# Reading the interface of a minibinder for ComFB

The target is the competence protein ComFB from Eubacteriales, and the binder is a helical protein of 83 residues. Every structure and outcome here is computed, and none has been checked by experiment.

Target sequence: MIKNYMEEVVDKVLIEVLNDYKDSCHCAMCIDDIKAMALNRLPPQYICTEKGLLYTKSNELMTQFKTDIIKEVIMAIEIVTKNPRHEHSHNIIA

Starting design: SMSKREIIEELIDFLNEVRKRNGLEPKDELMKEFLVSVIEDEADSVEEIIEAFTGALEDIGASPEEFEEFNRLAEEIRKKAAQ

Structure prediction before any mutation:
């Protein structure tokens, strides 16, 4: 099965970035909304290559898009935090 | 026995050592996690994992001595994966 590796990158970036956004909601619904928004704004990346080129191809992909991925994840966190789908209150936790 | 993930992580650590010796920056943590994820999903065997890193060493321009170090590490990995 062909896999969109942008999903894998967004997952990793989201975990690291959310450590800096401790006041944002980390529930599964908000996480899914963040991922969906970021992925819809990033080009999908599939890898189809010889096994001997796996490292080179994956390194090329990540190097090419790293900055854009971080920017889109941060933007998605900020948007979802301001407009959560399940309408939770920031005052409940604070 | 060693898992695919453990094998890939050990090979990335070796690659970072070779990169340092050759005046290159080691791969940062996000890059390592991504490389582990892709190679773990796409390689079906220990030999395919080792093959992926052979290409990486060629791209760096690793010395014959560094390739011999790699081959010794690869043999140790093959033994551990077979246990």
């Amino acid at each position: 099965m062909i896999k969109n590796y942008m999903e894998e990158v967004v997952d990793k970036v989201l975990i690291e970035v959310l450590n800096d956004y401790k006041d944002s909601c980390h529930c599964a619904m908000c996480i899914d909304d963040i991922k969906a928004m970021a992925l819809n704004r990033l080009p999908p990346q599939y890898i189809c290559t010889e096994k001997g080129l796996l490292y080179t191809k994956s390194n090329e992909l990540m190097t090419q898009f790293k900055t854009d991925i971080i920017k889109e994840v941060i933007m998605a966190i900020e948007i979802v935090t301001k407009n959560p789908r399940h309408e939770h209150s920031h005052n409940i936790i604070a | 026995s060693m898992s695919k993930r453990e094998i890939i992580e050990e090979l990335i650590d070796f690659l970072n050592e070779v990169r340092k010796r050759n005046g290159l920056e080691p791969k940062d943590e996000l890059m390592k996690e991504f490389l582990v994820s892709v190679i773990e999903d796409e390689a079906d065997s220990v030999e395919e994992i080792i093959e992926a890193f052979t290409g990486a060493l060629e791209d760096i321009g690793a010395s014959p001595e560094e390739f011999e170090e790699f081959n010794r590490l690869a043999e140790e990995i093959r033994k551990k994966a077979a246990q």

The binder's second helix lies across the target's helices, with Leu30, Phe34 and Val38 facing a largely nonpolar surface that includes target Tyr5, Val9, Ile47 and Met62. Side chains from all three binder helices gather around target Tyr55. Each candidate is made from the running best, initially this design, and compared with it.

## 1. Lysine in place of Glu42

Binder Glu42 hydrogen-bonds to target Tyr5, rests against Tyr5 and Leu54, and makes a backbone hydrogen bond with Lys51. If we introduce lysine, the prediction is looser binding. No reliable pose emerges. Lysine cannot accept a side-chain hydrogen bond, and its charge probably sits poorly near target Lys51.

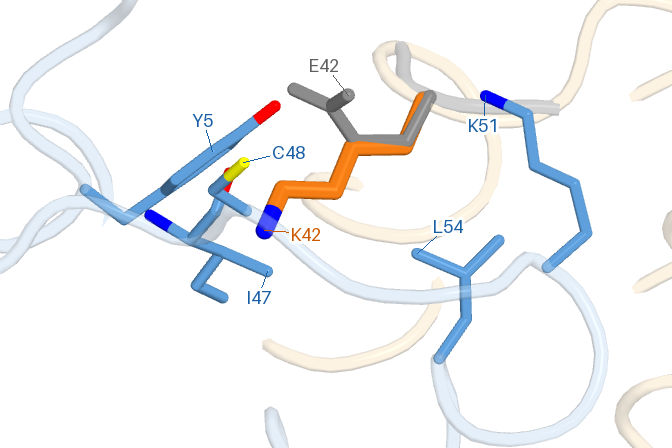
Lys42 overlaid on the earlier pose near target Tyr5, Lys51 and Leu54, with the old side chain gray, the new one orange and target residues blue. Each close-up shows one of several predicted models, with close polar atoms joined by dashes; the description keeps to bonds found in a majority of the models.

## 2. Valine in place of Ile39, leucine in place of Asp41

Binder Ile39 leans on target Tyr55, while Asp41 forms a salt bridge with target Lys3 but lies near the like-charged Glu8. With both mutations, predicted binding deteriorates sharply relative to the running best. The model cannot place this binder with confidence, and the two effects cannot be separated.

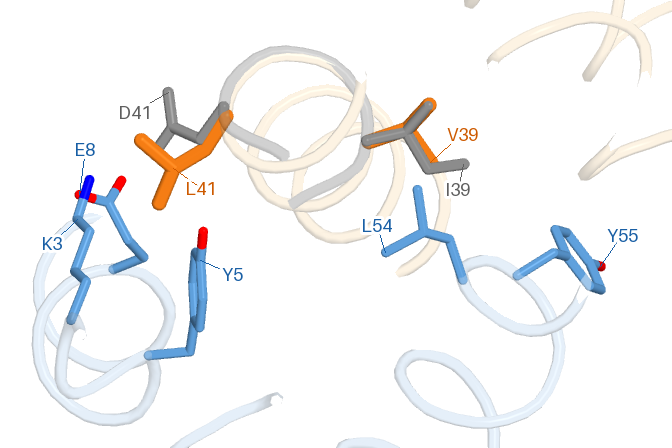
Val39 and Leu41 overlaid on the earlier pose near target Lys3, Tyr5, Glu8 and Tyr55.

## 3. Isoleucine in place of Asp41

Here only the binder's aspartate, between target Lys3 and Glu8, changes. In silico, isoleucine should raise affinity, and this becomes the running best. Ile41 packs against target Lys3, Tyr5 and Glu8. Nonpolar contact and relief from repulsion probably outweigh the lost salt bridge. The previous loss may therefore reflect Val39, or leucine's different shape.

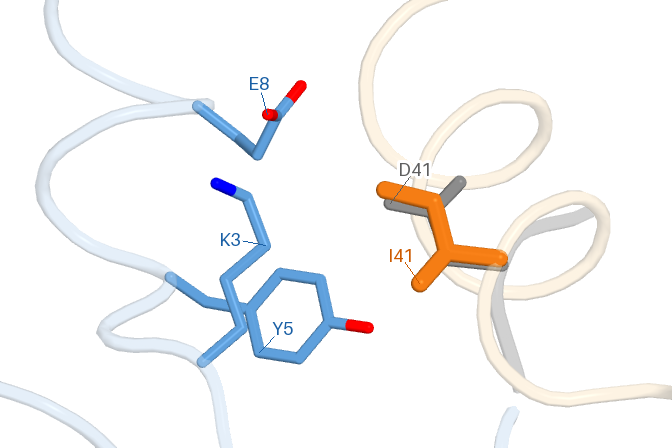
Isoleucine in place of Asp41, beside target Lys3, Tyr5 and Glu8.

## 4. Tyrosine in place of Ala56

Binder Ala56, in the third helix, sits against target Tyr55. Carrying tyrosine, the binder is predicted to be severely impaired in binding. It has no convincing pose, plausibly because a second ring cannot fit where a methyl group meets the target's ring.

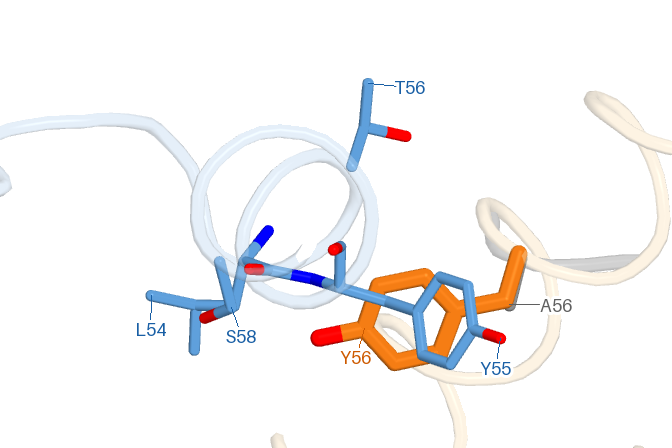
Tyr56 overlaid on the earlier pose near target Leu54, Tyr55 and Thr56.

## 5. Aspartate in place of Lys27

Binder Lys27, in a loop, hydrogen-bonds to target Asn59. Aspartate appears to improve predicted binding and is carried forward. Asp27 bonds to target Tyr55 instead, suggesting that the tyrosine hydroxyl is the more useful partner for this loop.

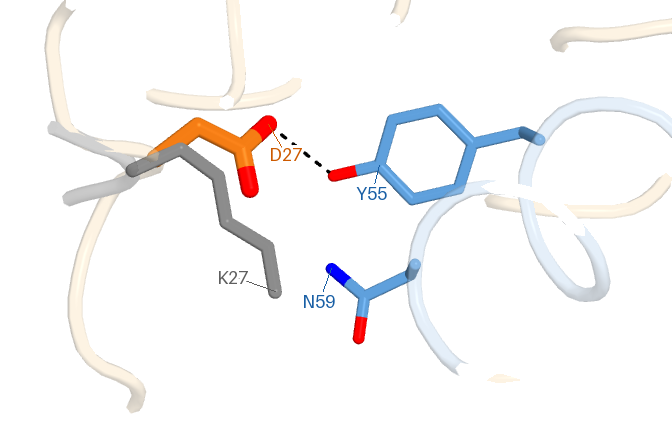
Aspartate in place of Lys27, with target Tyr55 and Asn59.

## 6. Histidine in place of Asp27

The binder's new aspartate meets the target through that bond to Tyr55. In comparison to the running best, the histidine candidate shows a gain in computed affinity and takes its place. His27 keeps the bond and also packs against the tyrosine, although binder Phe53 loses contact with it. A ring that does both jobs likely explains the gain.

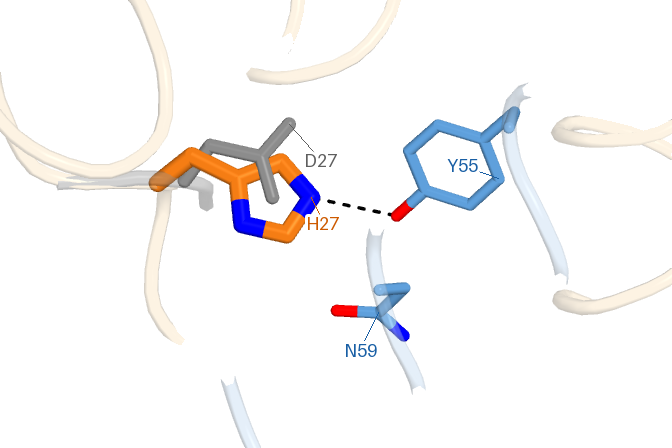
Histidine in place of Asp27, with target Tyr55 and Asn59.

## 7. Serine in place of Gly55

Binder Gly55 only grazes target Gly52. If we introduce serine, we see looser modelled binding, so glycine stays. Ser55 hydrogen-bonds to the backbone of target Gly52, but binder Glu51 loses its packing against target Lys51. Even a small side chain may disturb this close approach.

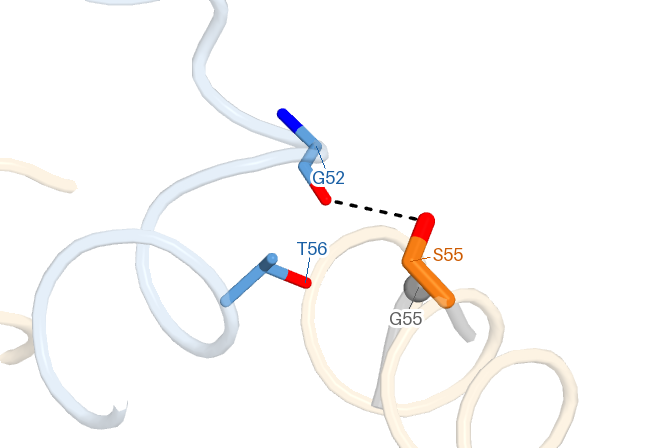
Serine in place of Gly55, near target Gly52 and Thr56.

## 8. Proline in place of Val38

Binder Val38 nestles against target Tyr5 and Ile47. With proline, predicted binding deteriorates greatly relative to the running best. No trustworthy pose results. Proline lacks the amide hydrogen a helix needs, so it probably distorts the main binding helix.

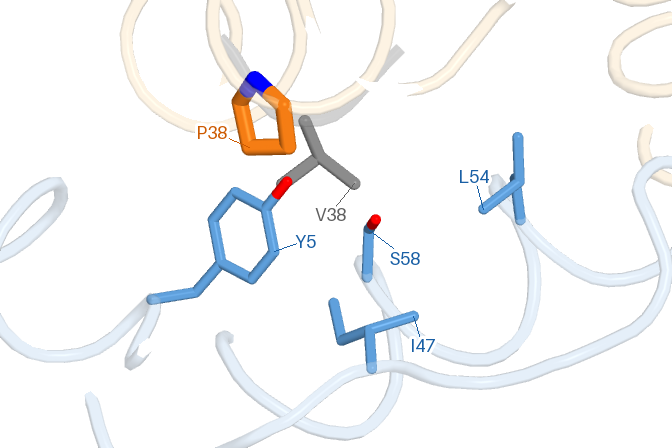
Pro38 overlaid on the earlier pose near target Tyr5, Ile47, Leu54 and Ser58.

## 9. Lysine in place of Arg19, aspartate in place of Glu48

Binder Arg19 brushes target Tyr55, and Glu48 lies against target Lys51. In silico, the pair should leave affinity about the same, and neither is kept. Both contacts persist, and binder Asp44 gains a salt bridge to target Lys51. Each mutation preserves charge, which may explain the tolerance.

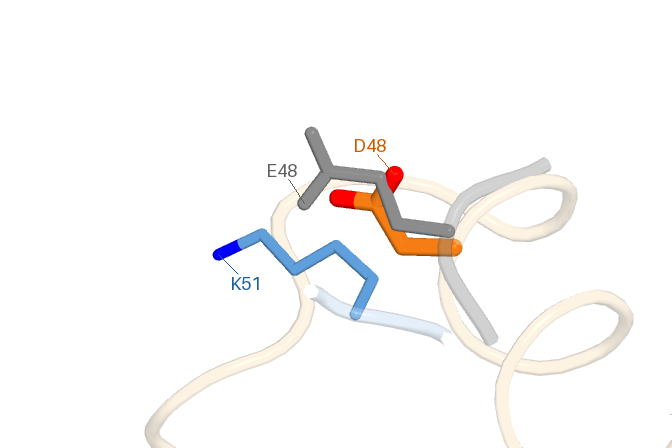
Aspartate in place of Glu48, beside target Lys51.

## 10. Tyrosine in place of Phe34

Binder Phe34 fits among target Tyr5, Val9, Ser58, Leu61 and Met62. Carrying tyrosine, the binder is impaired in predicted binding. The added hydroxyl bonds to the backbone of target Ser58, but the ring loses Tyr5 and Leu61, and binder Leu30 and Val38 also shed contacts. One hydrogen bond apparently cannot repay the disturbed packing.

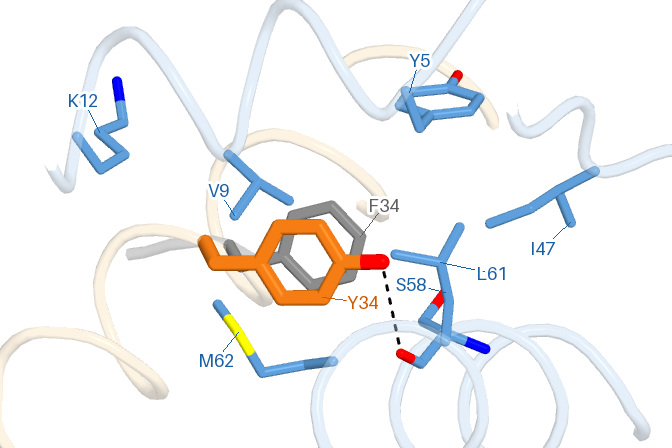
Tyrosine in place of Phe34, among target Tyr5, Val9, Ser58, Leu61 and Met62.

## 11. Isoleucine in place of Leu30

Binder Leu30 touches target Lys12, Val13, Met62 and Lys66. Isoleucine appears to have little effect on computed binding, so leucine remains. Ile30 keeps target Val13 and Met62 and trades the lysines for Glu16, suggesting that either nonpolar shape covers this patch adequately.

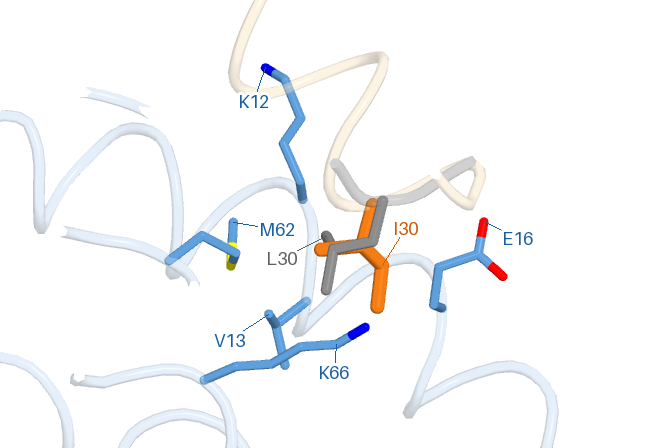
Isoleucine in place of Leu30, near target Lys12, Val13, Glu16, Met62 and Lys66.

## 12. Proline in place of Ala43

Binder Ala43, in the loop after the second helix, has only glancing contact with target Leu54. In comparison to the running best, the proline candidate shows a large loss of predicted affinity. Pro43 packs against that leucine, but binder Leu30, Phe34 and Val38 lose target Met62, Tyr5 and Ile47, respectively. The constrained backbone may shift the whole helix.

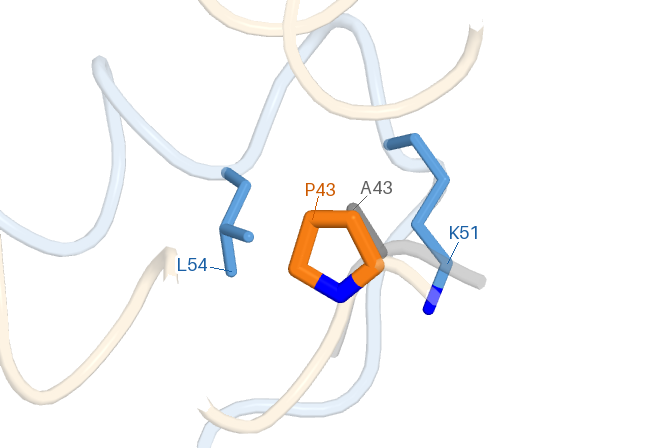
Proline in place of Ala43, near target Lys51 and Leu54.

## 13. Alanine in place of Glu48, serine in place of Gly55

Binder Glu48 rests on target Lys51, and Gly55 skims target Gly52. If we introduce both mutations, the prediction is far looser binding, with no dependable pose. Serine alone cost less on the same background, so removing the acidic side chain near target Lys51 probably adds to the damage.

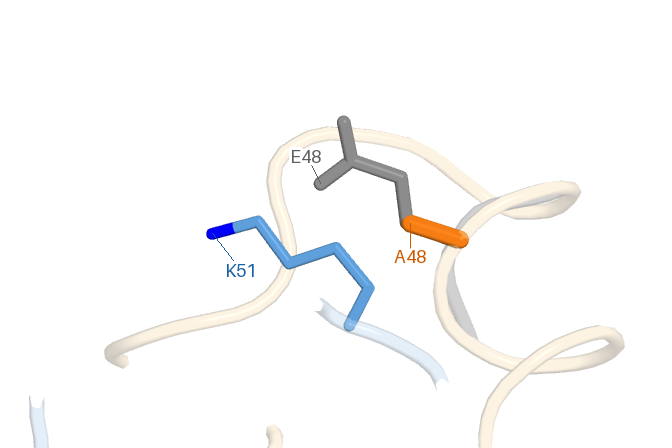
Ala48 overlaid on the earlier pose beside target Lys51.

## 14. Methionine in place of Glu51

Binder Glu51 packs against target Lys51 and Gly52 and hydrogen-bonds to the glycine's backbone. With methionine, modelled binding persists essentially unchanged, and the running best stands. Met51 hardly reaches either residue, so these contacts seem to contribute little.

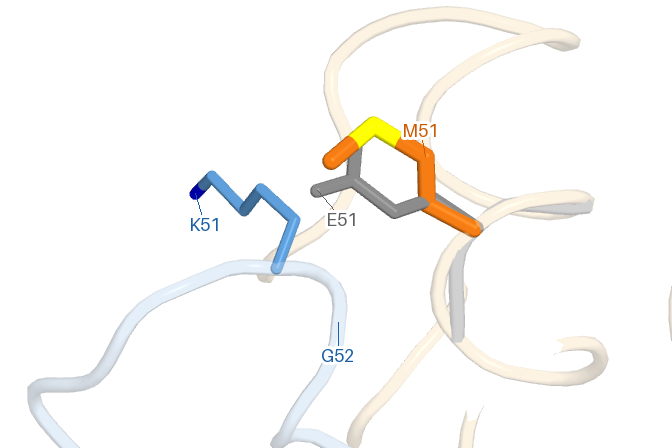
Methionine in place of Glu51, near target Lys51 and Gly52.

## 15. Tyrosine in place of Val38

We return to the binder valine that meets target Tyr5 and Ile47. In silico, tyrosine should lower affinity substantially. Tyr38 keeps both partners and adds target Leu54 and Ser58, so the contacts alone do not explain the loss. Crowding is one possibility.

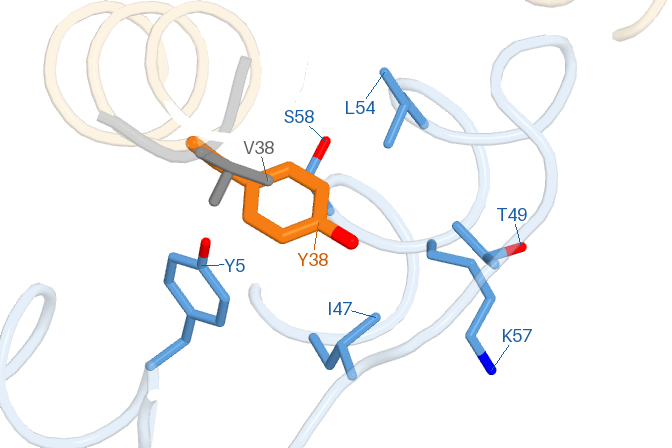
Tyrosine in place of Val38, among target Tyr5, Ile47, Leu54 and Ser58.

## 16. Valine in place of Ala43, asparagine in place of Asp59

Binder Ala43 grazes target Leu54, while Asp59 touches and hydrogen-bonds to target Thr56. Carrying both mutations, the binder is improved in predicted binding and becomes the running best. Val43 lightly touches target Lys51 and Leu54. Asn59 keeps the hydrogen bond and packs against target Tyr55, where a neutral amide may sit more comfortably than a charge. Neither mutation can be credited alone.

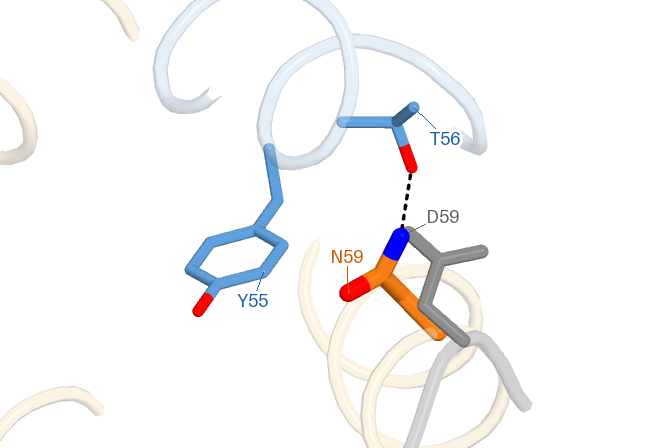
Asparagine in place of Asp59, with target Tyr55 and Thr56.

## 17. Lysine in place of Glu33

Binder Glu33 lies along target Lys12. Lysine appears to have no appreciable effect on predicted binding and is not retained. Lys33 packs against the same residue, suggesting that the contact depends more on side-chain carbons than on charge.

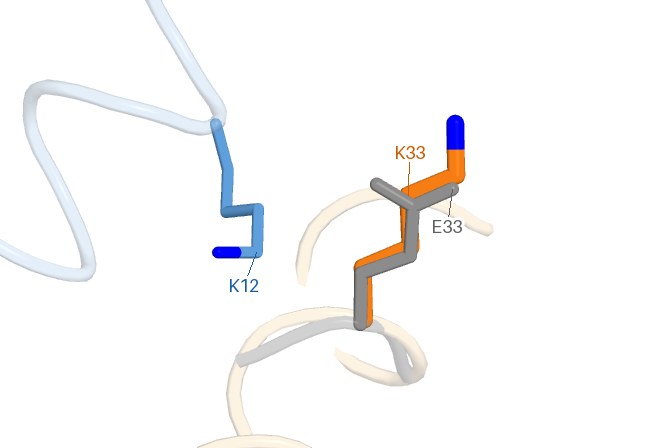
Lysine in place of Glu33, beside target Lys12.

## 18. Tyrosine in place of Glu42

Binder Glu42 still hydrogen-bonds to target Tyr5, packs against Tyr5 and Leu54, and bonds to Lys51 through the backbone. In comparison to the running best, the tyrosine candidate shows a large loss of computed affinity and no credible pose. Taken with the lysine result, this suggests that the site depends on glutamate's shape and hydrogen-bond-accepting carboxylate.

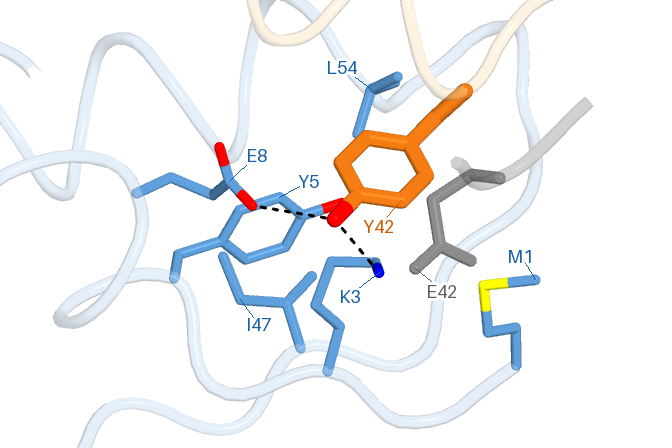
Tyr42 overlaid on the earlier pose near target Lys3, Tyr5, Ile47 and Leu54.

## The resulting design

The overall best is candidate 16, which differs from the start at His27, Ile41, Val43 and Asn59. Its interface is confidently modelled, and its predicted binding is far better than the starting design's.

Final design: SMSKREIIEELIDFLNEVRKRNGLEPHDELMKEFLVSVIEIEVDSVEEIIEAFTGALENIGASPEEFEEFNRLAEEIRKKAAQ

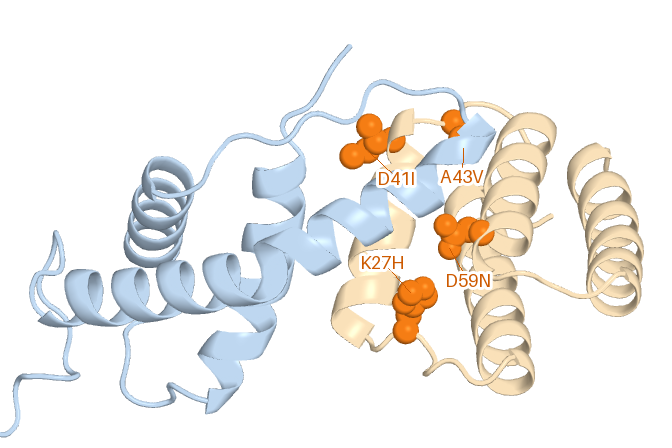
The final complex, with the target pale blue, the binder pale orange and the side chains that differ from the start as orange spheres.

## What ComFB wants from a binder

The predictions favor a closely fitted nonpolar face on the binder's second helix: leucine or isoleucine at 30, phenylalanine at 34, compact valine at 38 and isoleucine at 41. Together these cover the target surface around Tyr5, Val9, Ile47 and Met62. Binder Glu42 completes the face with its hydrogen bond to target Tyr5.

Around target Tyr55, the predictions favor a binder histidine at 27 that both packs and hydrogen-bonds, with small residues, glycine and alanine, at binder 55 and 56. Binder Val43 and Asn59 are supported only as a pair. An acidic residue at binder 48 seems worth keeping near target Lys51, whereas binder 33 and 51 tolerate the changes tried.

The predictions argue against proline at binder 38 or 43, tyrosine at 34, 38, 42 or 56, and charge reversal at 42. An added hydrogen bond or contact is no guarantee of better predicted binding, particularly when it displaces existing packing.